# Design review: a minibinder for a Streptomyces immunity protein 35 domain

The target was an immunity protein 35 domain-containing protein from Streptomyces, possibly represented here by a single domain.

Target sequence: MLSKEEALDFAAALLRRVYPEKTDSLVMVPEKCVEYAYGWAIAFDWKEHIETGDWLLSPITSVVIVPHDGGKAHFPPSVLPVDDYMHRRASGDWPPKE

Starting binder sequence: QDVIEFIKDVLEEVFKEYKENGDEDIADKMKKYFIEEVDDEGKELLEDVEDIEDLRFFLEDFGDRFARHLKDHDHEVVKDKFVEEIDKFIDNL

Predicted structure:
């Protein structure tokens, strides 16, 4: 089982790899992170959004999933609430049928 | 790689419609900030696509990301452009 600090480190590593040009803008938001049976939902933001309040500067996907089982950190699907996605993953009901 | 360029082309059409409807500042900012995010996040998500059904889910989900983001900020609902273009793209594979 991953600690919050470990999950934050894994999520940050993913984000720096995916968004190499935004590494200096990355802000982790530990107070918004949520633990599930499947893993962590780790919140992040961009510095420019925090500083300006301009929603156009916010990340379109602001959450990273870090599984407890050692699976890779990844972005959740948009079509489901994060709670639903995490519960489906924990029960083995992913990917969706059809 | 062709899938990412397709997504970018569809988004450009959406940005163009915002511009034509008088929302030019928003359209320009979306073009500047969201296209770069499409490249980065889209490539990461696409790594898990293995077949046509995965591809359809990816395209529909990725379009939903932008639509939800706009709705969450009280902006105009994105037109059904993604659904139409996704169906055409899938049908031509």
């Amino acid at each position: 089982m991953l600690s919050k600090e470990e999950a934050l480190d894994f999520a940050a590593a993913l984000l720096r790899r995916v968004y190499p040009e935004k590494t200096d803008s990355l802000v982790m938001v530990p107070e918004k992170c949520v633990e599930y049976a499947y893993g962590w939902a780790i919140a992040f933001d961009w510095k420019e959004h925090i500083e300006t309040g301009d929603w156009l500067l916010s990340p379109i996907t602001s959450v990273v999933i870090v599984p407890h089982d050692g699976g890779k950190a990844h972005f959740p699907p948009s079509v489901l609430p994060v709670d639903d996605y995490m519960h489906r993953r924990a029960s083995g009901d992913w990917p969706p049928k059809e | 790689q062709d899938v990412i360029e397709f997504i970018k082309d569809v988004l450009e059409e959406v940005f163009k419609e915002y511009k034509e409807n008088g929302d030019e500042d928003i359209a320009d900012k979306m073009k500047k900030y969201f296209i770069e995010e499409v490249d980065d996040e889209g490539k990461e998500l696409l790594e898990d696509v293995e077949d046509i059904e995965d591809l359809r889910f990816f395209l529909e989900d990725f379009g939903d990301r932008f639509a939800r983001h706009l709705k969450d900020h009280d902006h105009e609902v994105v037109k059904d452009k993604f659904v139409e273009e996704i169906d055409k793209f899938i049908d031509n594979l």

All structures and binding outcomes described here were computed, not measured.

## The Trp55 to Ile60 stretch and the flanking contacts

The first candidate changed binder tyrosine 33 to lysine, in helix 2, and predicted binding was stronger. The tyrosine had rested on target Leu57. The lysine lay against target Leu56 and Ile60 and hydrogen-bonded to the backbone of Leu56 and Ser58, which suggests that a flexible chain ending in an amine suited the carbonyls there. This candidate became the running best.

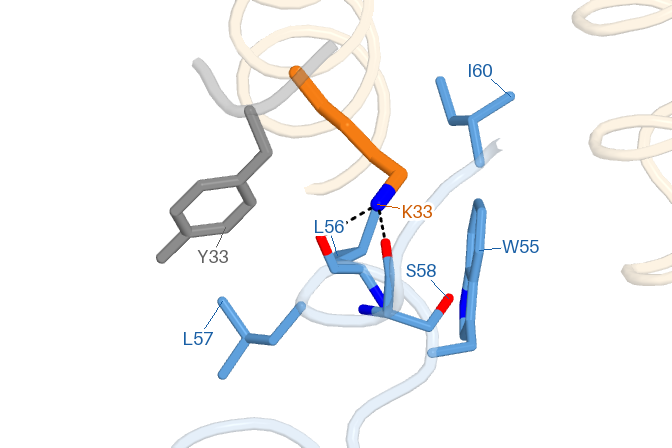
Binder tyrosine 33 (gray) to lysine (orange), with target Trp55, Leu56, Leu57, Ser58 and Ile60 in blue. Dashes in these pictures mark polar contacts in a single prediction; the description keeps to bonds found in a majority of the models.

Changing binder glutamate 44 to phenylalanine, further along helix 2, left predicted affinity about the same. The glutamate had formed a salt bridge with target Arg17 while touching Val18 and Phe75. The ring gave up the bridge, kept those neighbours and reached target Leu14, so added nonpolar contact may have offset the lost charge pair. Glu44 was retained.

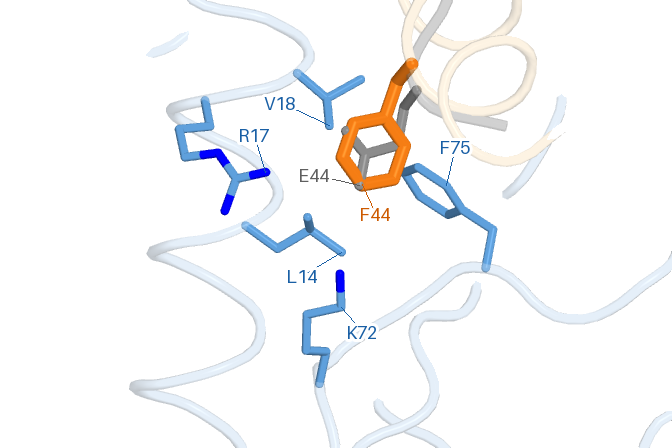
Binder glutamate 44 to phenylalanine, beside target Leu14, Arg17, Val18 and Phe75.

In helix 3, the replacement of binder aspartate 64 to serine weakened the modelled interaction. Aspartate had hydrogen-bonded to target Ser78 and sat against Ser78 and Val79. Serine only grazed them and was probably too short to hold this loop. It was not kept.

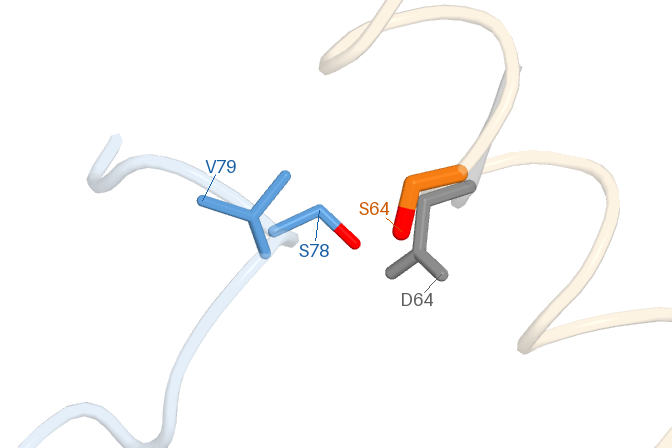
Binder aspartate 64 to serine, with target Ser78 and Val79.

A candidate taking binder histidine 69 to lysine, also in helix 3, was superior by the score. Like the histidine, the lysine lay against target Trp55 and Ile60. Nearby, binder Phe34 gained contact with Trp55 as binder His75 lost it. The fit around the tryptophan may have improved, although the contacts do not settle the cause. Lys69 joined Lys33 in the running best.

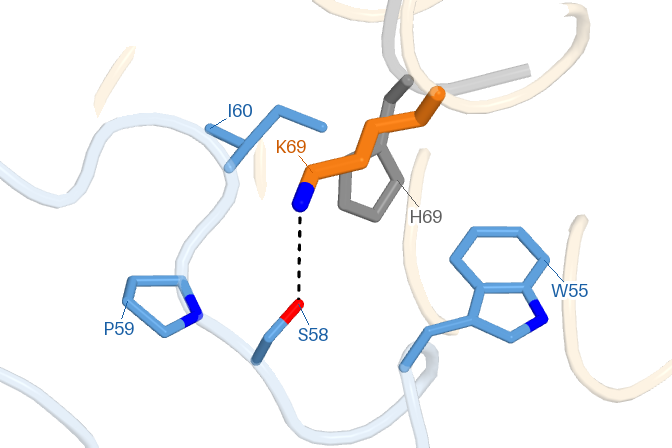
Binder histidine 69 to lysine, near target Trp55, Ser58, Pro59 and Ile60.

## The Ile60 and Ser78 loops

The next candidate combined binder glutamate 37 to tryptophan in helix 2 with arginine 65 to serine and histidine 73 to isoleucine in helix 3, and predicted binding was far weaker. Glu37 had hydrogen-bonded to target Tyr19 and the Ile60 backbone, Arg65 had done so to target Thr61 and the Pro76 backbone, and His73 had touched target Trp55. The altered binder could not be placed reliably on the target. Loss of central polar contacts is a plausible cause, but no single replacement can be blamed, and all were dropped.

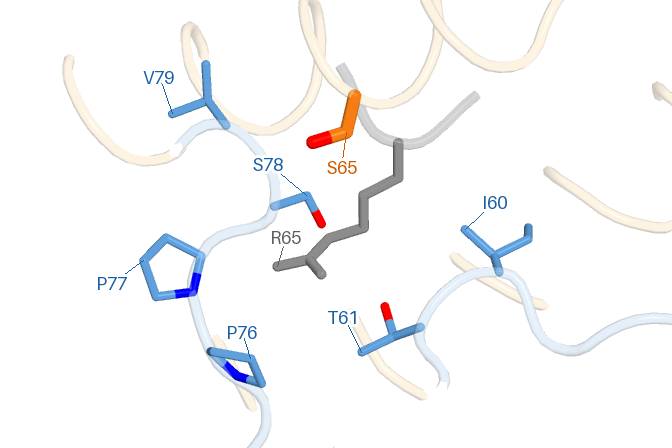
Binder arginine 65 to serine, with target Ile60, Thr61, Pro76 and Ser78.

Predicted affinity decreased sharply on changing binder aspartate 64 to glutamate. The longer acid still touched target Ser78 and Val79 but lost the hydrogen bond to Ser78, and binder Phe34 came away from target Trp55. Together with the serine result, this suggests that the position needed a particular reach and that charge alone was not enough. Asp64 stayed.

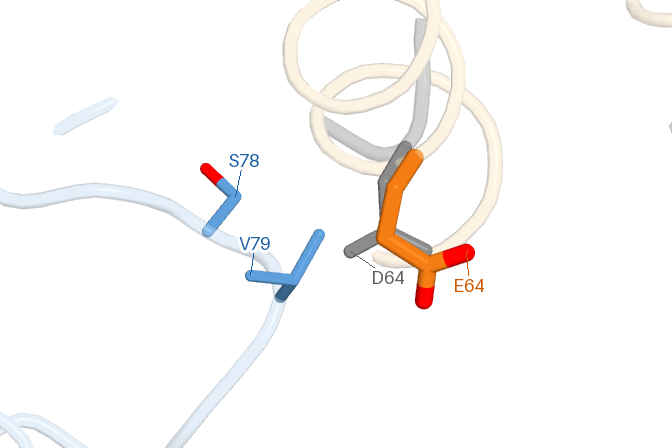
Binder aspartate 64 to glutamate, beside target Ser78 and Val79.

Taking binder phenylalanine 66 to tyrosine, in helix 3, was predicted to be very harmful. Phenylalanine had leaned on target Ile60, whereas tyrosine made no lasting contact with the target. Binder Phe34 also lost target Trp55, and a new hydrogen bond from binder Lys69 to the target Pro59 backbone did not compensate. The added hydroxyl may have been hard to accommodate in a nonpolar spot, and the replacement was discarded.

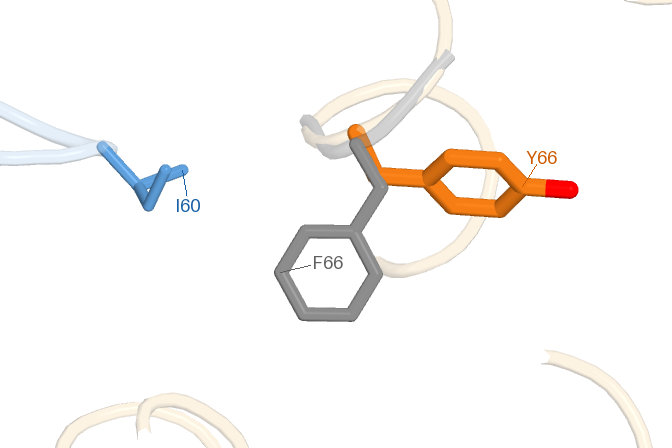
Binder phenylalanine 66 to tyrosine, with target Ile60.

The candidate changing binder leucine 45 to arginine, in helix 2, was far inferior by the score. Leucine had only brushed target Phe75. Arginine made fuller contact with it, while binder Asp64 lost its packing against target Ser78. These small shifts do not explain so large a drop, though the added positive charge or length may have mattered. Leu45 remained.

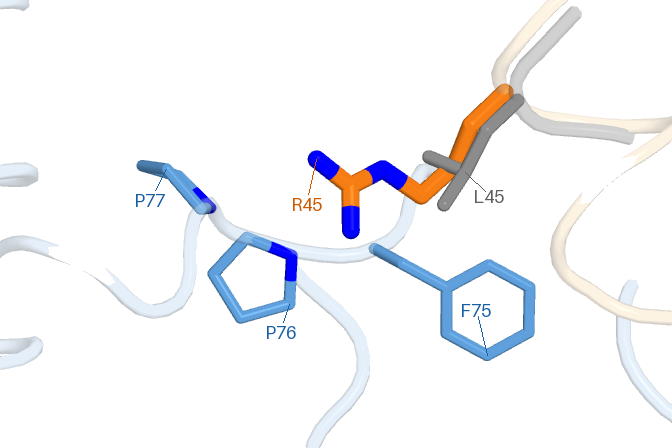
Binder leucine 45 to arginine, near target Phe75, Pro76 and Pro77.

Binder aspartate 40 to serine in helix 2 was tried with aspartate 64 to asparagine and histidine 73 to lysine in helix 3, and the modelled interaction got weaker. Ser40 still touched target Tyr19, and Lys73 still touched target Trp55. Asn64 hydrogen-bonded to the side chain and backbone of target Ser78, and binder Asp61 gained bonds to that serine, but binder Phe34 lost Trp55. The extra hydrogen bonding did not bring a net benefit, and the individual effects could not be separated. The running best was unchanged.

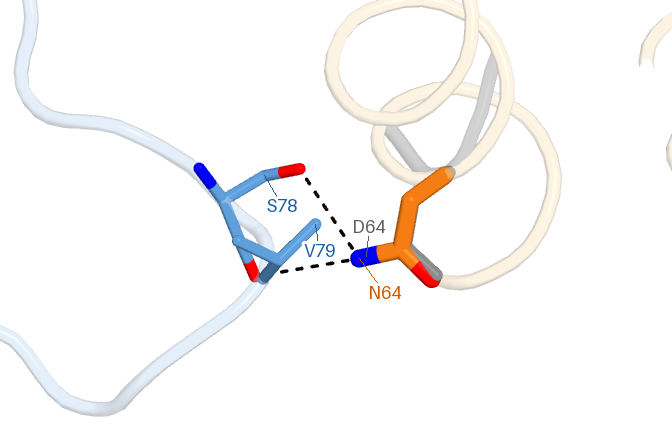
Binder aspartate 64 to asparagine, with target Ser78 and Val79.

## The Arg17 and Trp55 edges

Predicted binding was much weaker after the replacement of binder glutamate 44 to arginine. No dependable bound arrangement emerged, so the new contacts are unknown. Glutamate had paired with target Arg17, and an arginine facing that residue would probably be repelled. This reading also fits the tolerance of uncharged phenylalanine at the same position. The candidate was set aside.

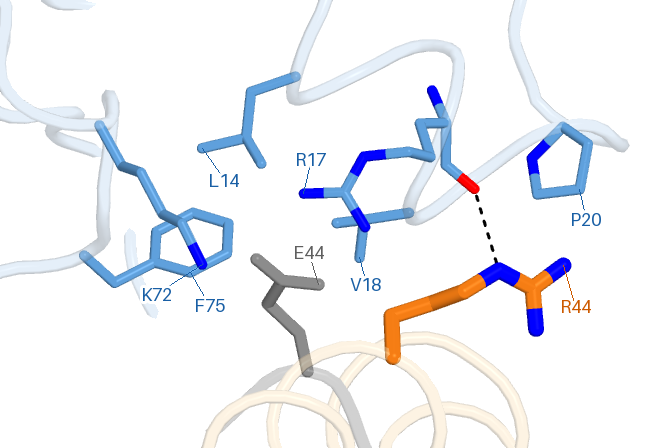
Binder glutamate 44 to arginine, with target Leu14, Arg17, Val18, Lys72 and Phe75.

Changing binder histidine 73 to glutamate, near the end of helix 3, decreased predicted affinity. Histidine had rested against target Trp55, while glutamate found no consistent partner on the target. A carboxylate probably preferred solvent to the indole ring, and His73 was kept.

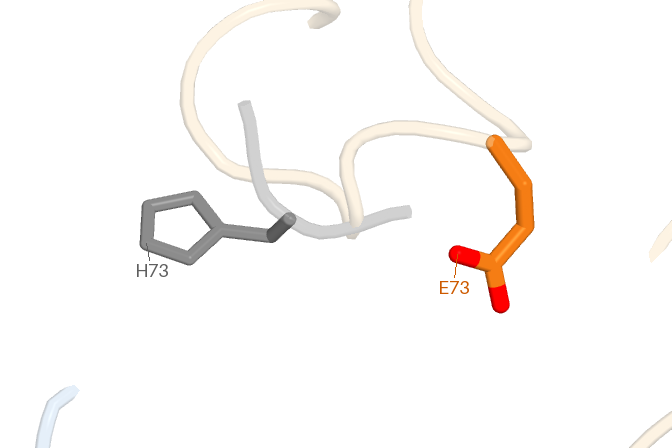
Binder histidine 73 to glutamate, with the old binder overlaid on the new pose and no target residue near enough to draw.

## The polar centre and the Phe75 surface

Shortening binder glutamate 37 to aspartate was predicted to be harmful. Aspartate still touched target Ile60 but lost the hydrogen bonds to its backbone and to target Tyr19. Binder Lys33 also lost its bond to the target Leu56 backbone. With the charge unchanged, the likely cause was insufficient reach from helix 2. Glu37 stayed in place.

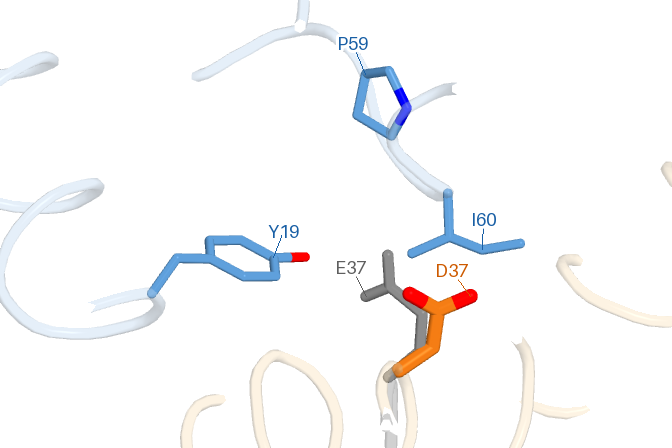
Binder glutamate 37 to aspartate, beside target Tyr19, Pro59 and Ile60.

Another candidate combined binder aspartate 40 to serine, aspartate 64 to asparagine and arginine 65 to lysine, and predicted affinity increased. Lys65 preserved the arginine's hydrogen bonds to target Thr61 and the Pro76 backbone and added contact with Ile60. Ser40 stayed against target Tyr19, while binder Asn64 and Asp61 again extended the hydrogen bonding around target Ser78.

The earlier candidate with Ser40 and Asn64 had been inferior by the score, so the difference lay in gaining Lys65, keeping His73, or both. None of the three replacements was tested alone, and they entered the running best together.

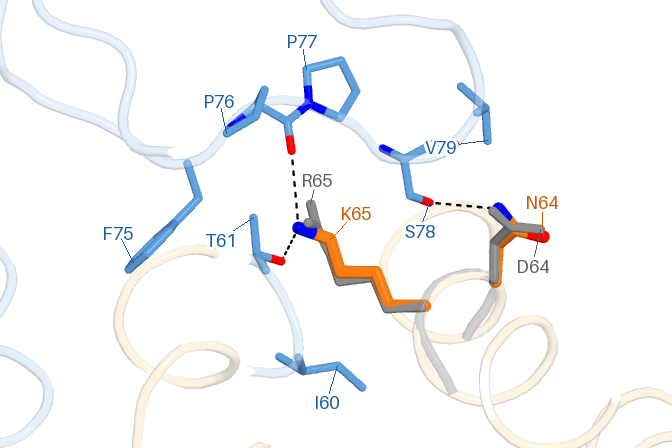
Binder arginine 65 to lysine and aspartate 64 to asparagine, with target Ile60, Thr61, Pro76, Ser78 and Val79.

The modelled interaction got weaker on changing binder glutamate 41 to glutamine, in helix 2. Glutamine kept the hydrogen bond to target Thr61 and the contact with Phe75, and added a bond to Tyr19. Elsewhere, binder Phe34 lost target Trp55 and binder Glu44 lost target Leu14. The local contacts do not explain the decline, but the negative charge may have helped to balance binder Lys65, which also bonded to Thr61. Glu41 was retained.

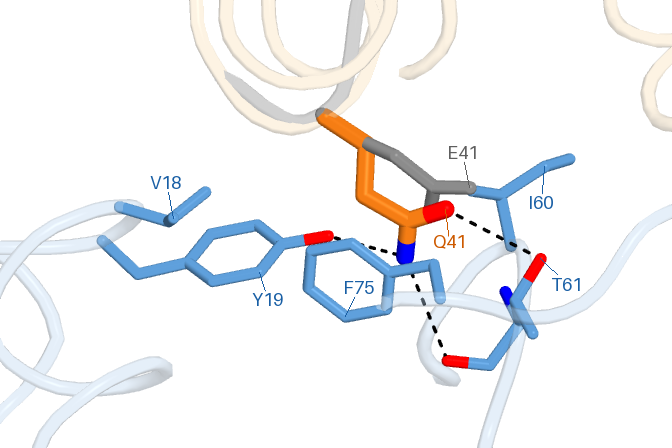
Binder glutamate 41 to glutamine, near target Tyr19, Thr61 and Phe75.

Combining binder glutamate 41 to glutamine, glutamate 44 to phenylalanine and glutamate 76 to lysine gave a candidate that was inferior by the score. Gln41 bonded as before, Phe44 covered target Leu14, Val18 and Phe75 without the Arg17 salt bridge, and binder position 76, in a loop, had no stable target contact in either form. Binder Asp48 lost its salt bridge with target Lys72, and binder Glu37 lost its bond to the target Ile60 backbone. Gln41 had been unfavourable alone and may account for the result. None was carried forward.

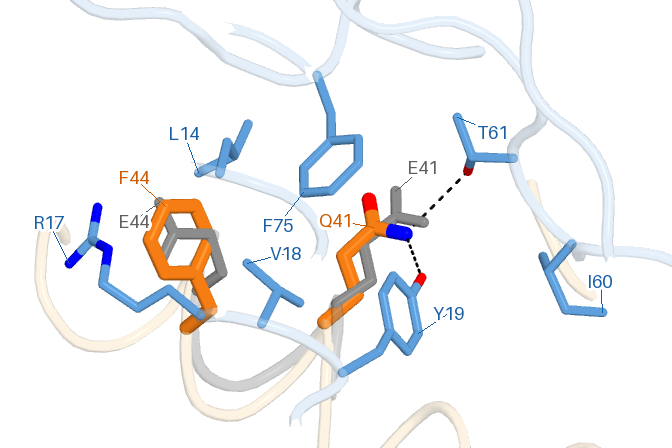
Binder glutamate 44 to phenylalanine and glutamate 41 to glutamine, with target Leu14, Arg17, Tyr19, Thr61 and Phe75.

With binder valine 14 to isoleucine in helix 1, glutamate 41 to glutamine in helix 2 and phenylalanine 62 to methionine in helix 3, predicted binding was far weaker. Binder positions 14 and 62 did not engage the target steadily before or after, and Gln41 repeated its earlier contacts. However, binder Asp61 let go of target Val79, and binder Phe34 of target Trp55. The drop exceeded that for Gln41 alone, so altered packing inside the binder may have contributed. The set was dropped.

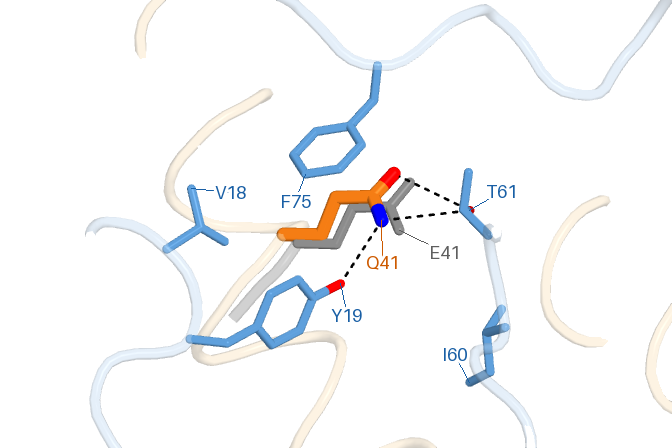
Binder glutamate 41 to glutamine, with target Val18, Tyr19, Ile60, Thr61 and Phe75.

The replacement of binder leucine 45 to glutamate was predicted to be harmless, with about the same outcome as the running best. Either side chain only skimmed target Phe75, though binder Lys65 lost contact with target Ile60. This suggests that the earlier penalty came from arginine itself more than from losing leucine. Leu45 was kept.

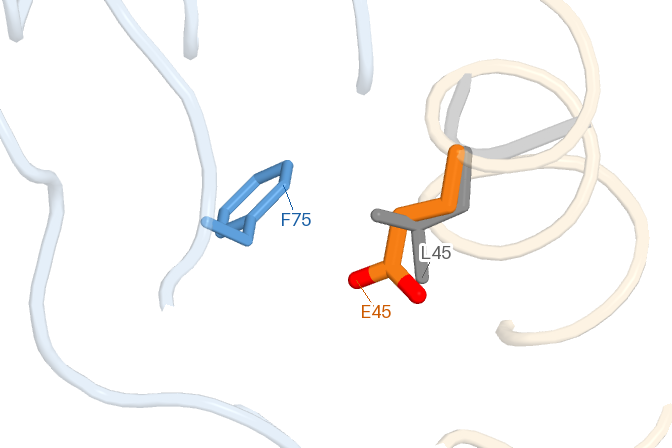
Binder leucine 45 to glutamate, beside target Phe75.

## The interface as a whole

The overall best design carried tyrosine 33 to lysine, aspartate 40 to serine, aspartate 64 to asparagine, arginine 65 to lysine and histidine 69 to lysine. Its predicted binding was far stronger than that of the starting binder, and its interface was modelled with confidence.

Final binder sequence: QDVIEFIKDVLEEVFKEYKENGDEDIADKMKKKFIEEVDSEGKELLEDVEDIEDLRFFLEDFGNKFARKLKDHDHEVVKDKFVEEIDKFIDNL

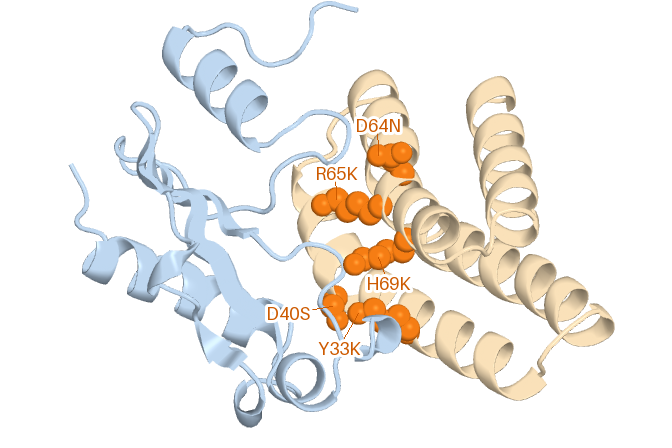
The final complex, with the target in pale blue, the binder in pale orange and the side chains that differ from the start as orange spheres.

The predictions favoured a binder whose helices 2 and 3 met the target's loops with polar side chains of well-matched length. Binder Glu37 reached target Tyr19 and the Ile60 backbone, and binder Glu41 engaged target Thr61. Lysine or arginine at binder position 65 bridged Thr61 and the target Pro76 backbone. Binder Asp61 and Arg68, with asparagine or aspartate at position 64, held target Ser78. The support for Ser40, Asn64 and Lys65 applied to them as a set.

Around that centre, the predictions favoured lysines at binder positions 33 and 69, along with the rings of Phe66 and His73, against the target's Trp55 to Ile60 stretch. Binder position 44 accepted glutamate or phenylalanine beside target Arg17. Binder Phe57 covered target Pro77, Val79 and Trp94, and binder Asp48 paired with target Lys72, though neither was varied.

On the binder, the predictions argued against shortening Glu37, neutralising Glu41, placing arginine at 44 or 45, using serine or glutamate at 64, adding a hydroxyl to Phe66 and putting glutamate at 73.